# Nanobody mutations at the surface of a cyanobacterial cupin barrel

A methionine on one strand of the target lay between two loops of the starting nanobody, touching both CDR1 and CDR3. The target was a Cupin 2 conserved barrel domain-containing protein from Cyanophyceae, and the binder was a 113-residue VHH. All structures and binding effects described here were computed rather than measured.

Target sequence: MVQTTAIDRPFHLQLLLFNPASEQVINFEIVEYTHGQQTLYQQNVMSLGAKTELIEICDEKDVTIAVLEGYGSLTLNQEIIPLEPGRFIFIPAQMSYTLQTQTSLVFLLSRCESNLGLPEKAWAITL

Starting nanobody: EVQLVESGGGVVQPGGSLRLSCVASRINVEYFKMAWYRQTPGNQRDWLATIASSGRTTYADSVKGRFTVSRDNAKNTVYLQMNSLRPEDTALYYCRDETLLYWGQGTLVTVSS

Folding the sequences together gives this model.
């Protein structure tokens, strides 16, 4: 049996994360590591209202998206990947993606400095 | 769609001041790390200043003491106050969100001696 223990968060942030207004993009930064002025790693919880689009994002860092709640789609390299709770997606640096929500959507967004020589292939799994 | 719109650029004499504005749509600047960059012809965009969601600011050495980044969350706007302007500050100035990586279209600043 798996049990989830709730972690205390600021009350108003919990309301915003679970009830974003339509077309709103809400962000909560969990952690950022920098060296000088260069970001090495950044992790955010994002909450998007229904019918929200993030169009053609192209990141210099590797990106991981982990869907916590809601439904939508992610267009990546001519493929459309459904977004649903438990979906994990890896997007290599320099690969453009578009994200569209059907419902409100809550996900983790991680940006990590790309290692030299890594394969440039995206992948997705569902748990 | 997330958009960032810069304004406030123009022509100014050396030693003058300008305030640039970046109005955001669909994101709240309060919760995003926002930054200012500039670009001269033939060069890459240079980072100038950042305002974190916490309100902490950082600056490139070339502008520290002359430029100040700030925001007005009620107007969903990020500002760049530029004082003691020099001819080498002539550039196209951009704002950027540092999470989703959206750029504005830029606003031109010309410092003419």
């Amino acid at each position: 049996m798996v049990q989830t223990t709730a972690i205390d968060r600021p009350f108003h942030l919990q309301l915003l994360l679970f009830n974003p207004a339509s077309e709103q993009v809400i962000n909560f930064e969990i952690v950022e590591y920098t060296h000088g002025q260069q970001t090495l790693y950044q992790q955010n919880v994002m909450s998007l209202g229904a019918k929200t689009e993030l169009i053609e994002i192209c990141d210099e860092k590797d990106v991981t998206i982990a869907v916590l709640e809601g439904y939508g789609s992610l267009t990546l390299n001519q493929e459309i990947i459904p977004l649903e709770p438990g979906r994990f997606i890896f997007i290599p640096a320099q690969m453009s993606y578009t994200l569209q929500t059907q419902t409100s959507l809550v996900f983790l967004l991680s940006r990590c400095e790309s290692n030299l020589g890594l394969p440039e292939k995206a992948w997705a799994i569902t748990l | 769609e997330v958009q960032l719109v810069e304004s406030g650029g123009g022509v100014v004499q050396p030693g003058g001041s300008l305030r640039l504005s970046c109005v955001a749509s669909r994101i709240n600047v309060e919760y995003f790390k926002m930054a200012w960059y500039r670009q001269t012809p033939g060069n890459q965009r240079d980072w100038l200043a950042t305002i974190a969601s916490s309100g902490r600011t950082t600056y490139a050495d070339s502008v520290k003491g002359r430029f100040t980044v700030s925001r007005d969350n009620a107007k969903n706007t990020v500002y760049l106050q530029m004082n003691s302007l020099r001819p080498e500050d002539t550039a196209l100035y951009y704002c950027r969100d540092e999470t989703l990586l959206y750029w504005g279209q830029g606003t031109l600043v010309t410092v003419s001696s």

Numbering runs sequentially along each chain and follows no antibody scheme. The methionine, target M46, met binder F32 and L100, while binder R26 and K33 formed salt bridges with target E23 and E32. Each mutant was made from, and compared with, the best design at that point, called the baseline.

## CDR3 along the barrel strands

Y102A was predicted to be strongly deleterious. Binder Y102 had hydrogen-bonded to the backbone of target I55, and the mutant could not be placed reliably on the target. Alanine probably left too little side chain at this end of CDR3, although the effects of losing bulk and losing the hydroxyl could not be separated.

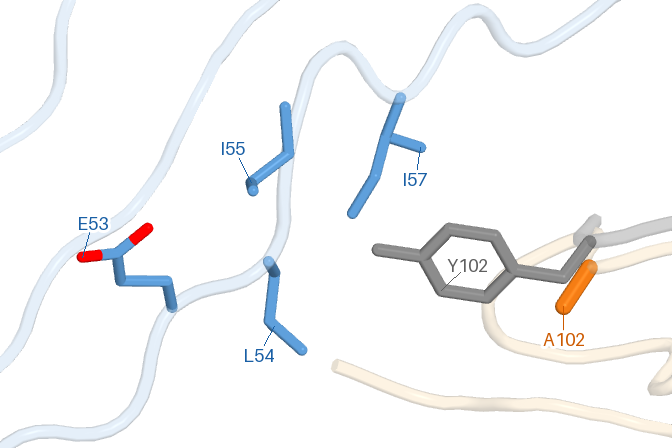
Y102A beside target E53, L54, I55 and I57, with the old side chain gray, the new one orange and target residues blue. Only one of the repeated predictions is pictured each time, with dashes for its possible hydrogen bonds; the text goes by what most predictions agree on, which may be fewer bonds.

For T99S, the predicted effect was strongly deleterious, and no dependable binding mode emerged. Binder T99 had only grazed target N27, Q42, N44, M46, L109 and R111. Serine keeps the hydroxyl, so the missing methyl group may have filled space among these residues or restrained the loop.

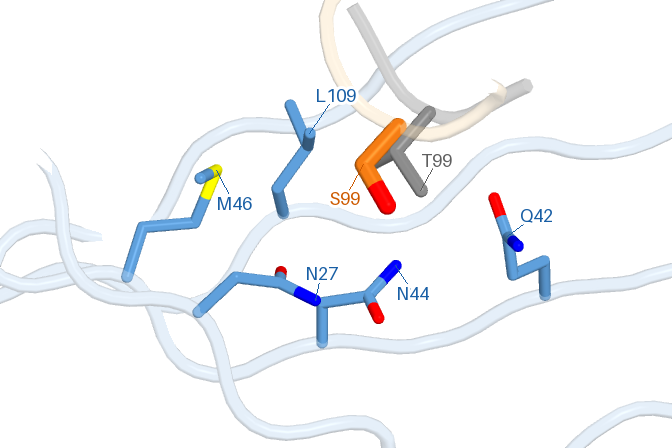
T99S with target N27, Q42, N44, M46 and L109.

## CDR1 and the strand around target V25

I27N was predicted to be highly deleterious. Binder I27 had rested against target V25, whereas the mutant's position on the target was uncertain. A polar amide is a poor partner for valine, and the substitution likely removed a useful hydrophobic contact.

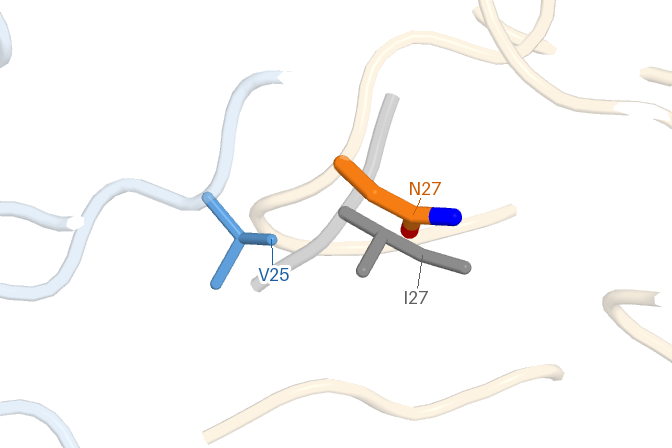
I27N next to target V25.

The charge reversal K33E was predicted to be deleterious. Binder K33 had lain against target E32 and formed a salt bridge with it. The mutant gave no reliable complex, consistent with an attraction being replaced by repulsion between carboxylates.

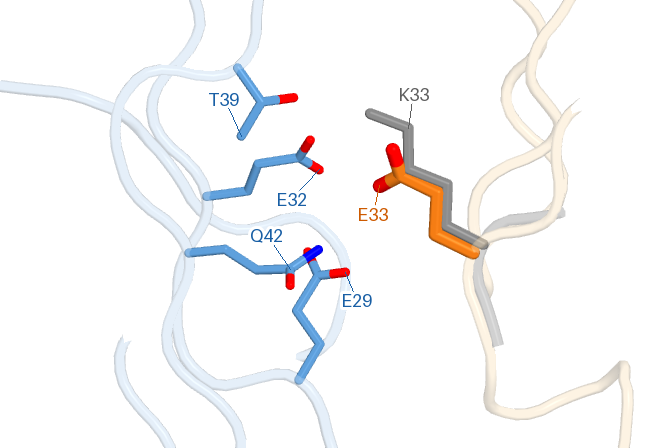
K33E with target E29, E32, T39 and Q42.

A strongly deleterious effect was predicted for F32M. The ring of binder F32 had contacted target N27 and M46, and with methionine the binding mode was unresolved. Hydrophobicity alone seemed insufficient here, perhaps because the site favored a flat, rigid ring.

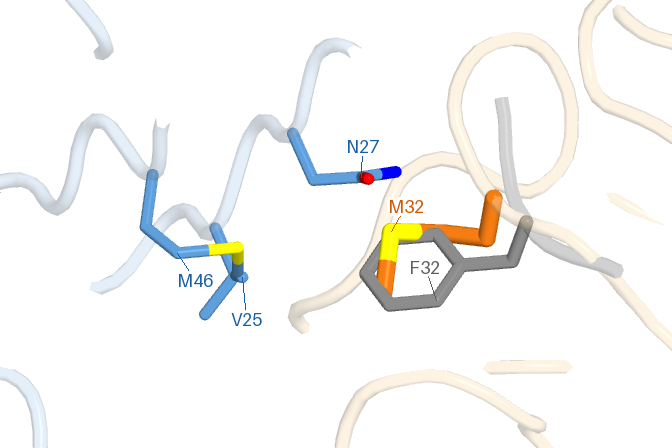
F32M among target V25, N27 and M46.

N28V was predicted to be beneficial and became the baseline. Binder N28 had only brushed target Q24, V25 and I26. Valine settled against Q24 and I26 and made a backbone-to-backbone hydrogen bond with V25, suggesting that a nonpolar residue suited this strand better than an amide. Binder Y31 also reached target L16, and binder F32 reached target I26. Binder E98 moved its backbone hydrogen bond from target R111 to Q42, and binder K33 lost close packing with target E32.

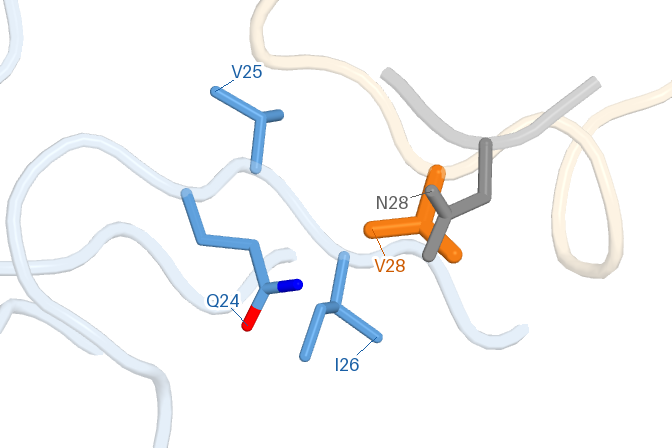
N28V along target Q24, V25 and I26.

V28L was predicted to be neutral, and valine was retained. Leucine kept the contact with target I26 but lost those with Q24 and the V25 backbone. Binder Y31 and F32 lost contact with target L13 and I26, respectively, and binder E98 switched back to target R111. Nonpolar contact with I26 may therefore have mattered more than the backbone bond.

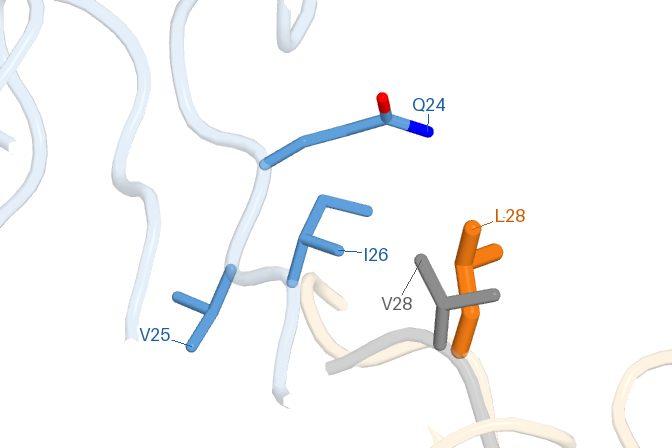
V28L beside target Q24, V25 and I26.

## Binder position 31 and CDR2

Y31W was predicted to be deleterious. Binder Y31 had touched target L13, L16 and I26, with a backbone hydrogen bond to N27. Tryptophan kept that bond and the L13 and I26 contacts, gave up L16, and lay against target R9 and N27. The larger ring may have fitted less well, but the contacts did not establish why.

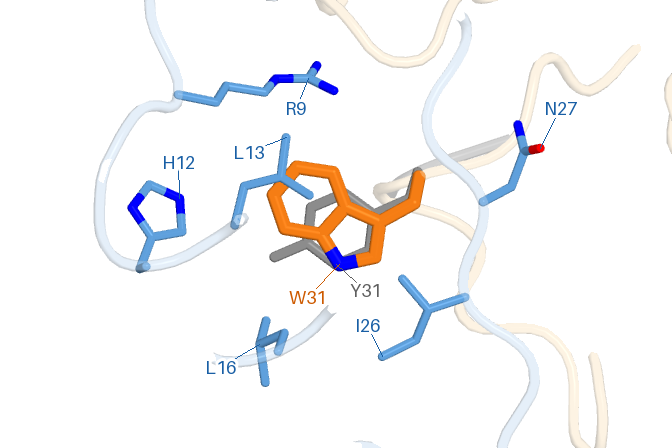
Y31W with target R9, L13, L16, I26 and N27.

The combination Y31F/R56Y/R96W was predicted to be deleterious. Binder F31 held target I26 and N27 but not L13 or L16. Binder R56 had skimmed target A6, whereas neither the new tyrosine nor either residue at position 96 engaged the target consistently. Binder E98 exchanged its bond to target Q42 for bonds to T39 and R111 and approached the like-charged E32, while binder L101 lost target R111. These shifts may have contributed, but no single mutation could be blamed.

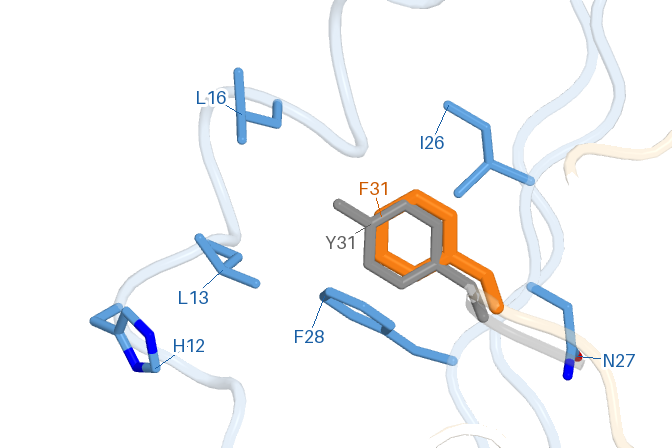
Y31F from the triple mutant, with target L13, L16, I26 and N27.

The prediction for S54Y was neutral, leaving the baseline unchanged. Binder S54 had no persistent target contact, and tyrosine made only a glancing one with target R9. Binder E98 lost its bond to target Q42. This CDR2 position appeared too peripheral for a ring to add much.

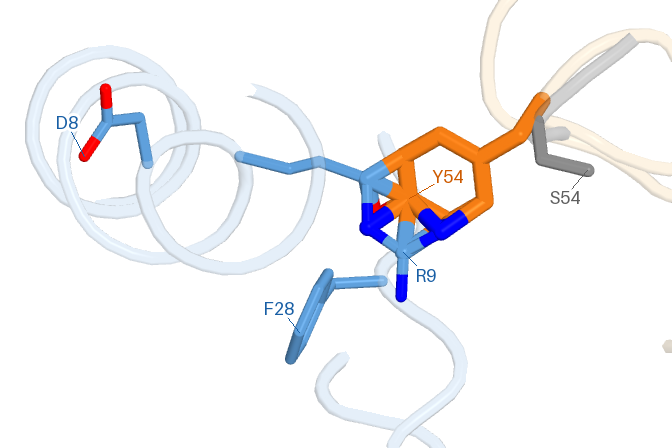
S54Y near target D8, R9 and F28.

## Around target M46 and R111

L100M was predicted to be strongly deleterious. Like leucine, the binder's new methionine contacted target M46 and L54. The E98 bond to target Q42 disappeared, but that had also happened in neutral mutants, so the contacts did not explain the result. A branched side chain may fill this patch better than a flexible, linear one.

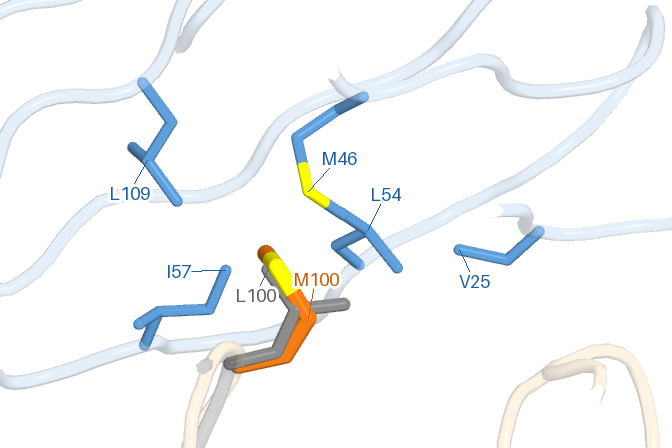
L100M among target V25, M46, L54, I57 and L109.

F32I was predicted to be highly deleterious and yielded no trustworthy placement. In this baseline, binder F32 spanned target V25, I26, N27 and M46. Neither isoleucine nor methionine had substituted for it, strengthening the inference that the aromatic shape mattered.

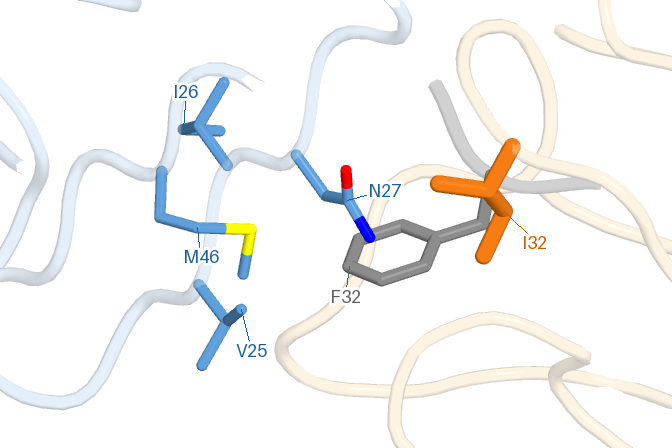
F32I with target V25, I26, N27 and M46.

A beneficial effect was predicted for L101I, which was carried forward. Both isomers lay against target D59 and R111, so the visible changes occurred elsewhere. Binder V2 met target L54, and binder R96 formed a salt bridge with target E60, although it also neared the like-charged R111. Binder R26 lost its salt bridge with target E23. Branching closer to the backbone may have adjusted how CDR3 sat on the target.

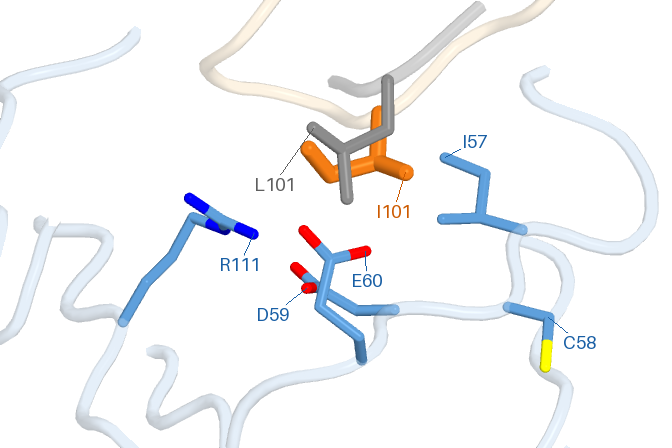
L101I beside target I57, D59, E60 and R111.

F32V/L100F/I101T was predicted to be strongly deleterious. The original side chains had covered target V25 to N27, M46, L54, D59 and R111, and the mutant could not be positioned with confidence. Earlier substitutions made loss of binder F32 a plausible cause, but the effects of enlarging position 100 and making position 101 polar were not isolated.

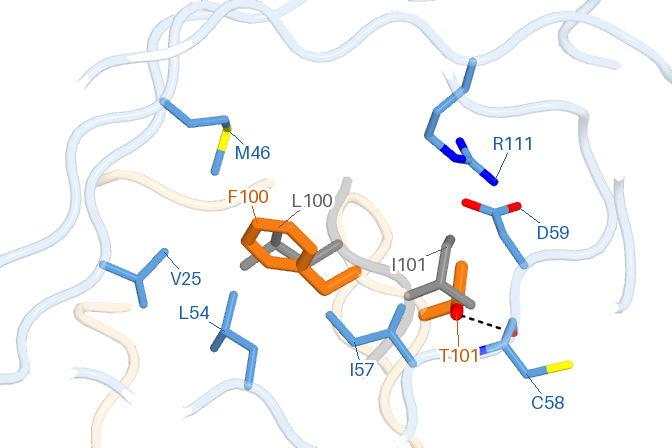
L100F and I101T from the triple mutant, with target M46, L54, I57, D59 and R111.

## CDR1 and the contacts near target L54

Y31F alone was predicted to be neutral and was not adopted. Phenylalanine preserved the contact with target I26 and the backbone bond to N27, and also touched L16. The hydroxyl thus seemed dispensable. This pointed toward R56Y or R96W in the earlier triple mutant, although the baseline had since changed.

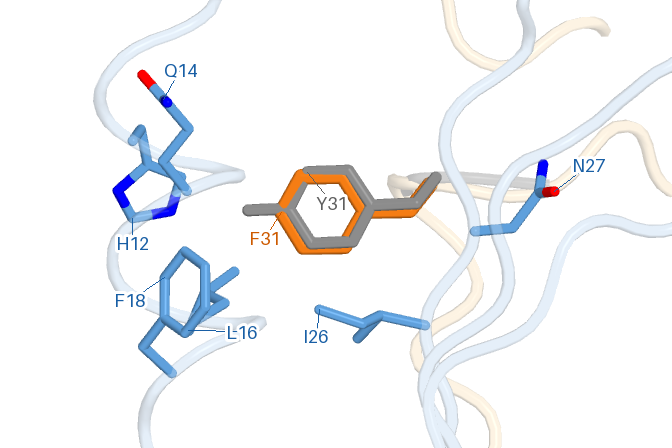
Y31F with target Q14, L16, F18, I26 and N27.

Y31F/T58G/Y102V was predicted to be beneficial, and all three mutations entered the baseline. Binder F31 kept its backbone bond to target N27 but no longer lay against I26. Binder T58 had made no lasting contact, and glycine came just within reach of target Q37. Binder Y102 had by then rested on target L54 and I57, which valine touched only lightly. Binder K33 gained a hydrogen bond to target T39. Because Y31F alone was neutral, the gain probably involved T58G or Y102V, but the contacts did not clearly account for it.

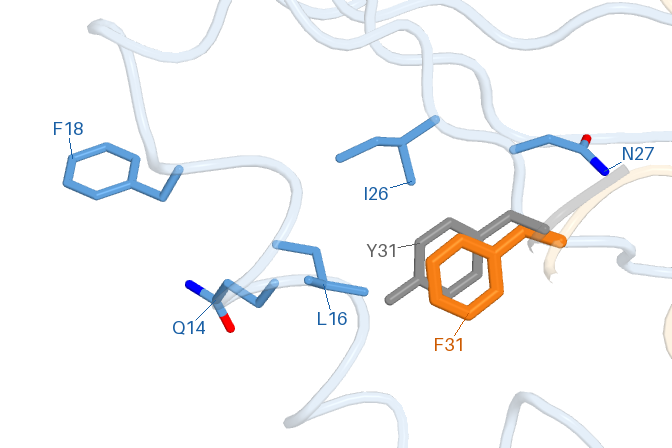
Y31F from Y31F/T58G/Y102V, with target Q14, L16, F18, I26 and N27.

For V28I/E30G/F31Y, the prediction was deleterious. Binder I28 retained contact with target Q24 but lost the backbone bond to V25. Position 30 stayed clear of the target, and position 31 kept its bond to target N27. Binder R26 and F32 lost packing with target E23 and I26, respectively, while binder I101 gained target I57. CDR1 may have loosened, possibly through the flexibility of glycine, but the mutations were not tested separately in this baseline.

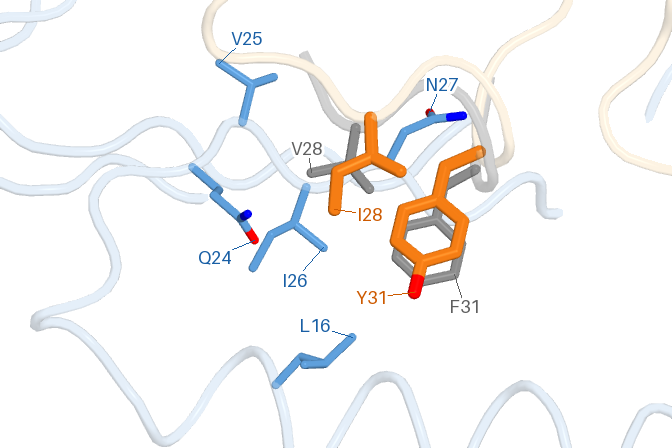
V28I and F31Y from the triple mutant, with target L16, Q24, V25, I26 and N27.

L100I was predicted to be neutral, so leucine stayed. Isoleucine made the same contacts with target M46 and L54. Set beside L100M, this suggested that the patch accepted either branched isomer more readily than an unbranched chain.

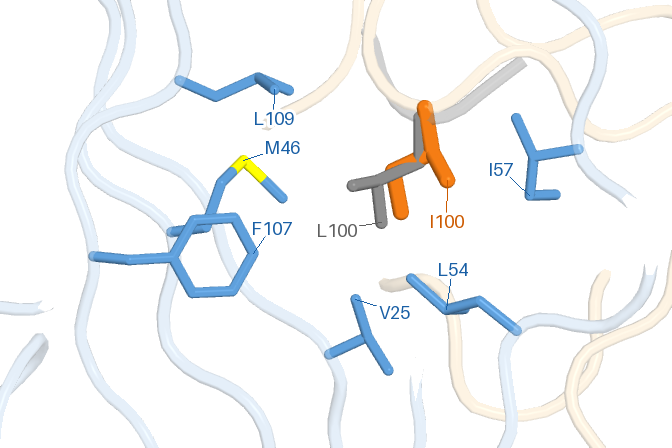
L100I among target V25, M46, L54, I57, F107 and L109.

## The complete interface

The best design carried N28V/Y31F/T58G/L101I/Y102V. It was predicted to bind far better than the starting nanobody, and its interface was modelled with confidence.

Final nanobody: EVQLVESGGGVVQPGGSLRLSCVASRIVVEFFKMAWYRQTPGNQRDWLATIASSGRTGYADSVKGRFTVSRDNAKNTVYLQMNSLRPEDTALYYCRDETLIVWGQGTLVTVSS

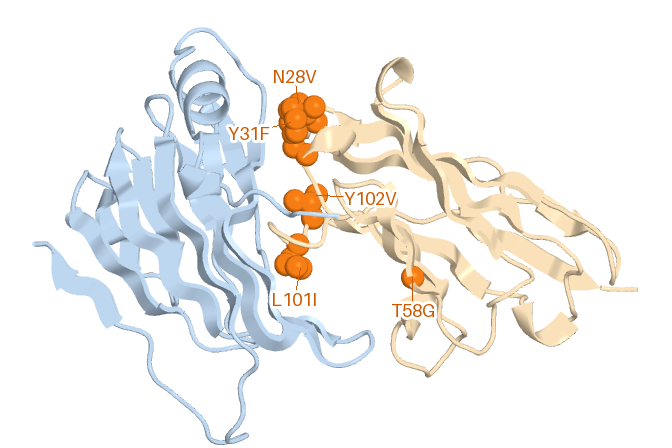
The whole final complex, with the target pale blue, the binder pale orange and side chains that differ from the start as orange spheres.

The predictions favored a hydrophobic center around target V25 and M46. In CDR1, this meant isoleucine at binder position 27, valine or leucine at 28, and phenylalanine at 32, with backbone bonds from binder R26 and V28 to target V25 and from position 31 to target N27. Position 31 accepted phenylalanine or tyrosine. In CDR3, the preferred residues were threonine at 99, bonded to target Q42 and set against N44 and M46; leucine or isoleucine at 100, against M46 and L54; and isoleucine at 101, against D59 and R111. Binder K33 and R96 supplied positive charge opposite target E32 and E60.

The predictions argued against asparagine at binder position 27, tryptophan at 31, aliphatic replacements at 32, an acidic residue at 33, serine at 99 and methionine at 100. At 102, alanine was disfavored in the starting design, whereas valine was accommodated alongside other mutations. Around target M46, side-chain shape appeared to matter as much as hydrophobicity.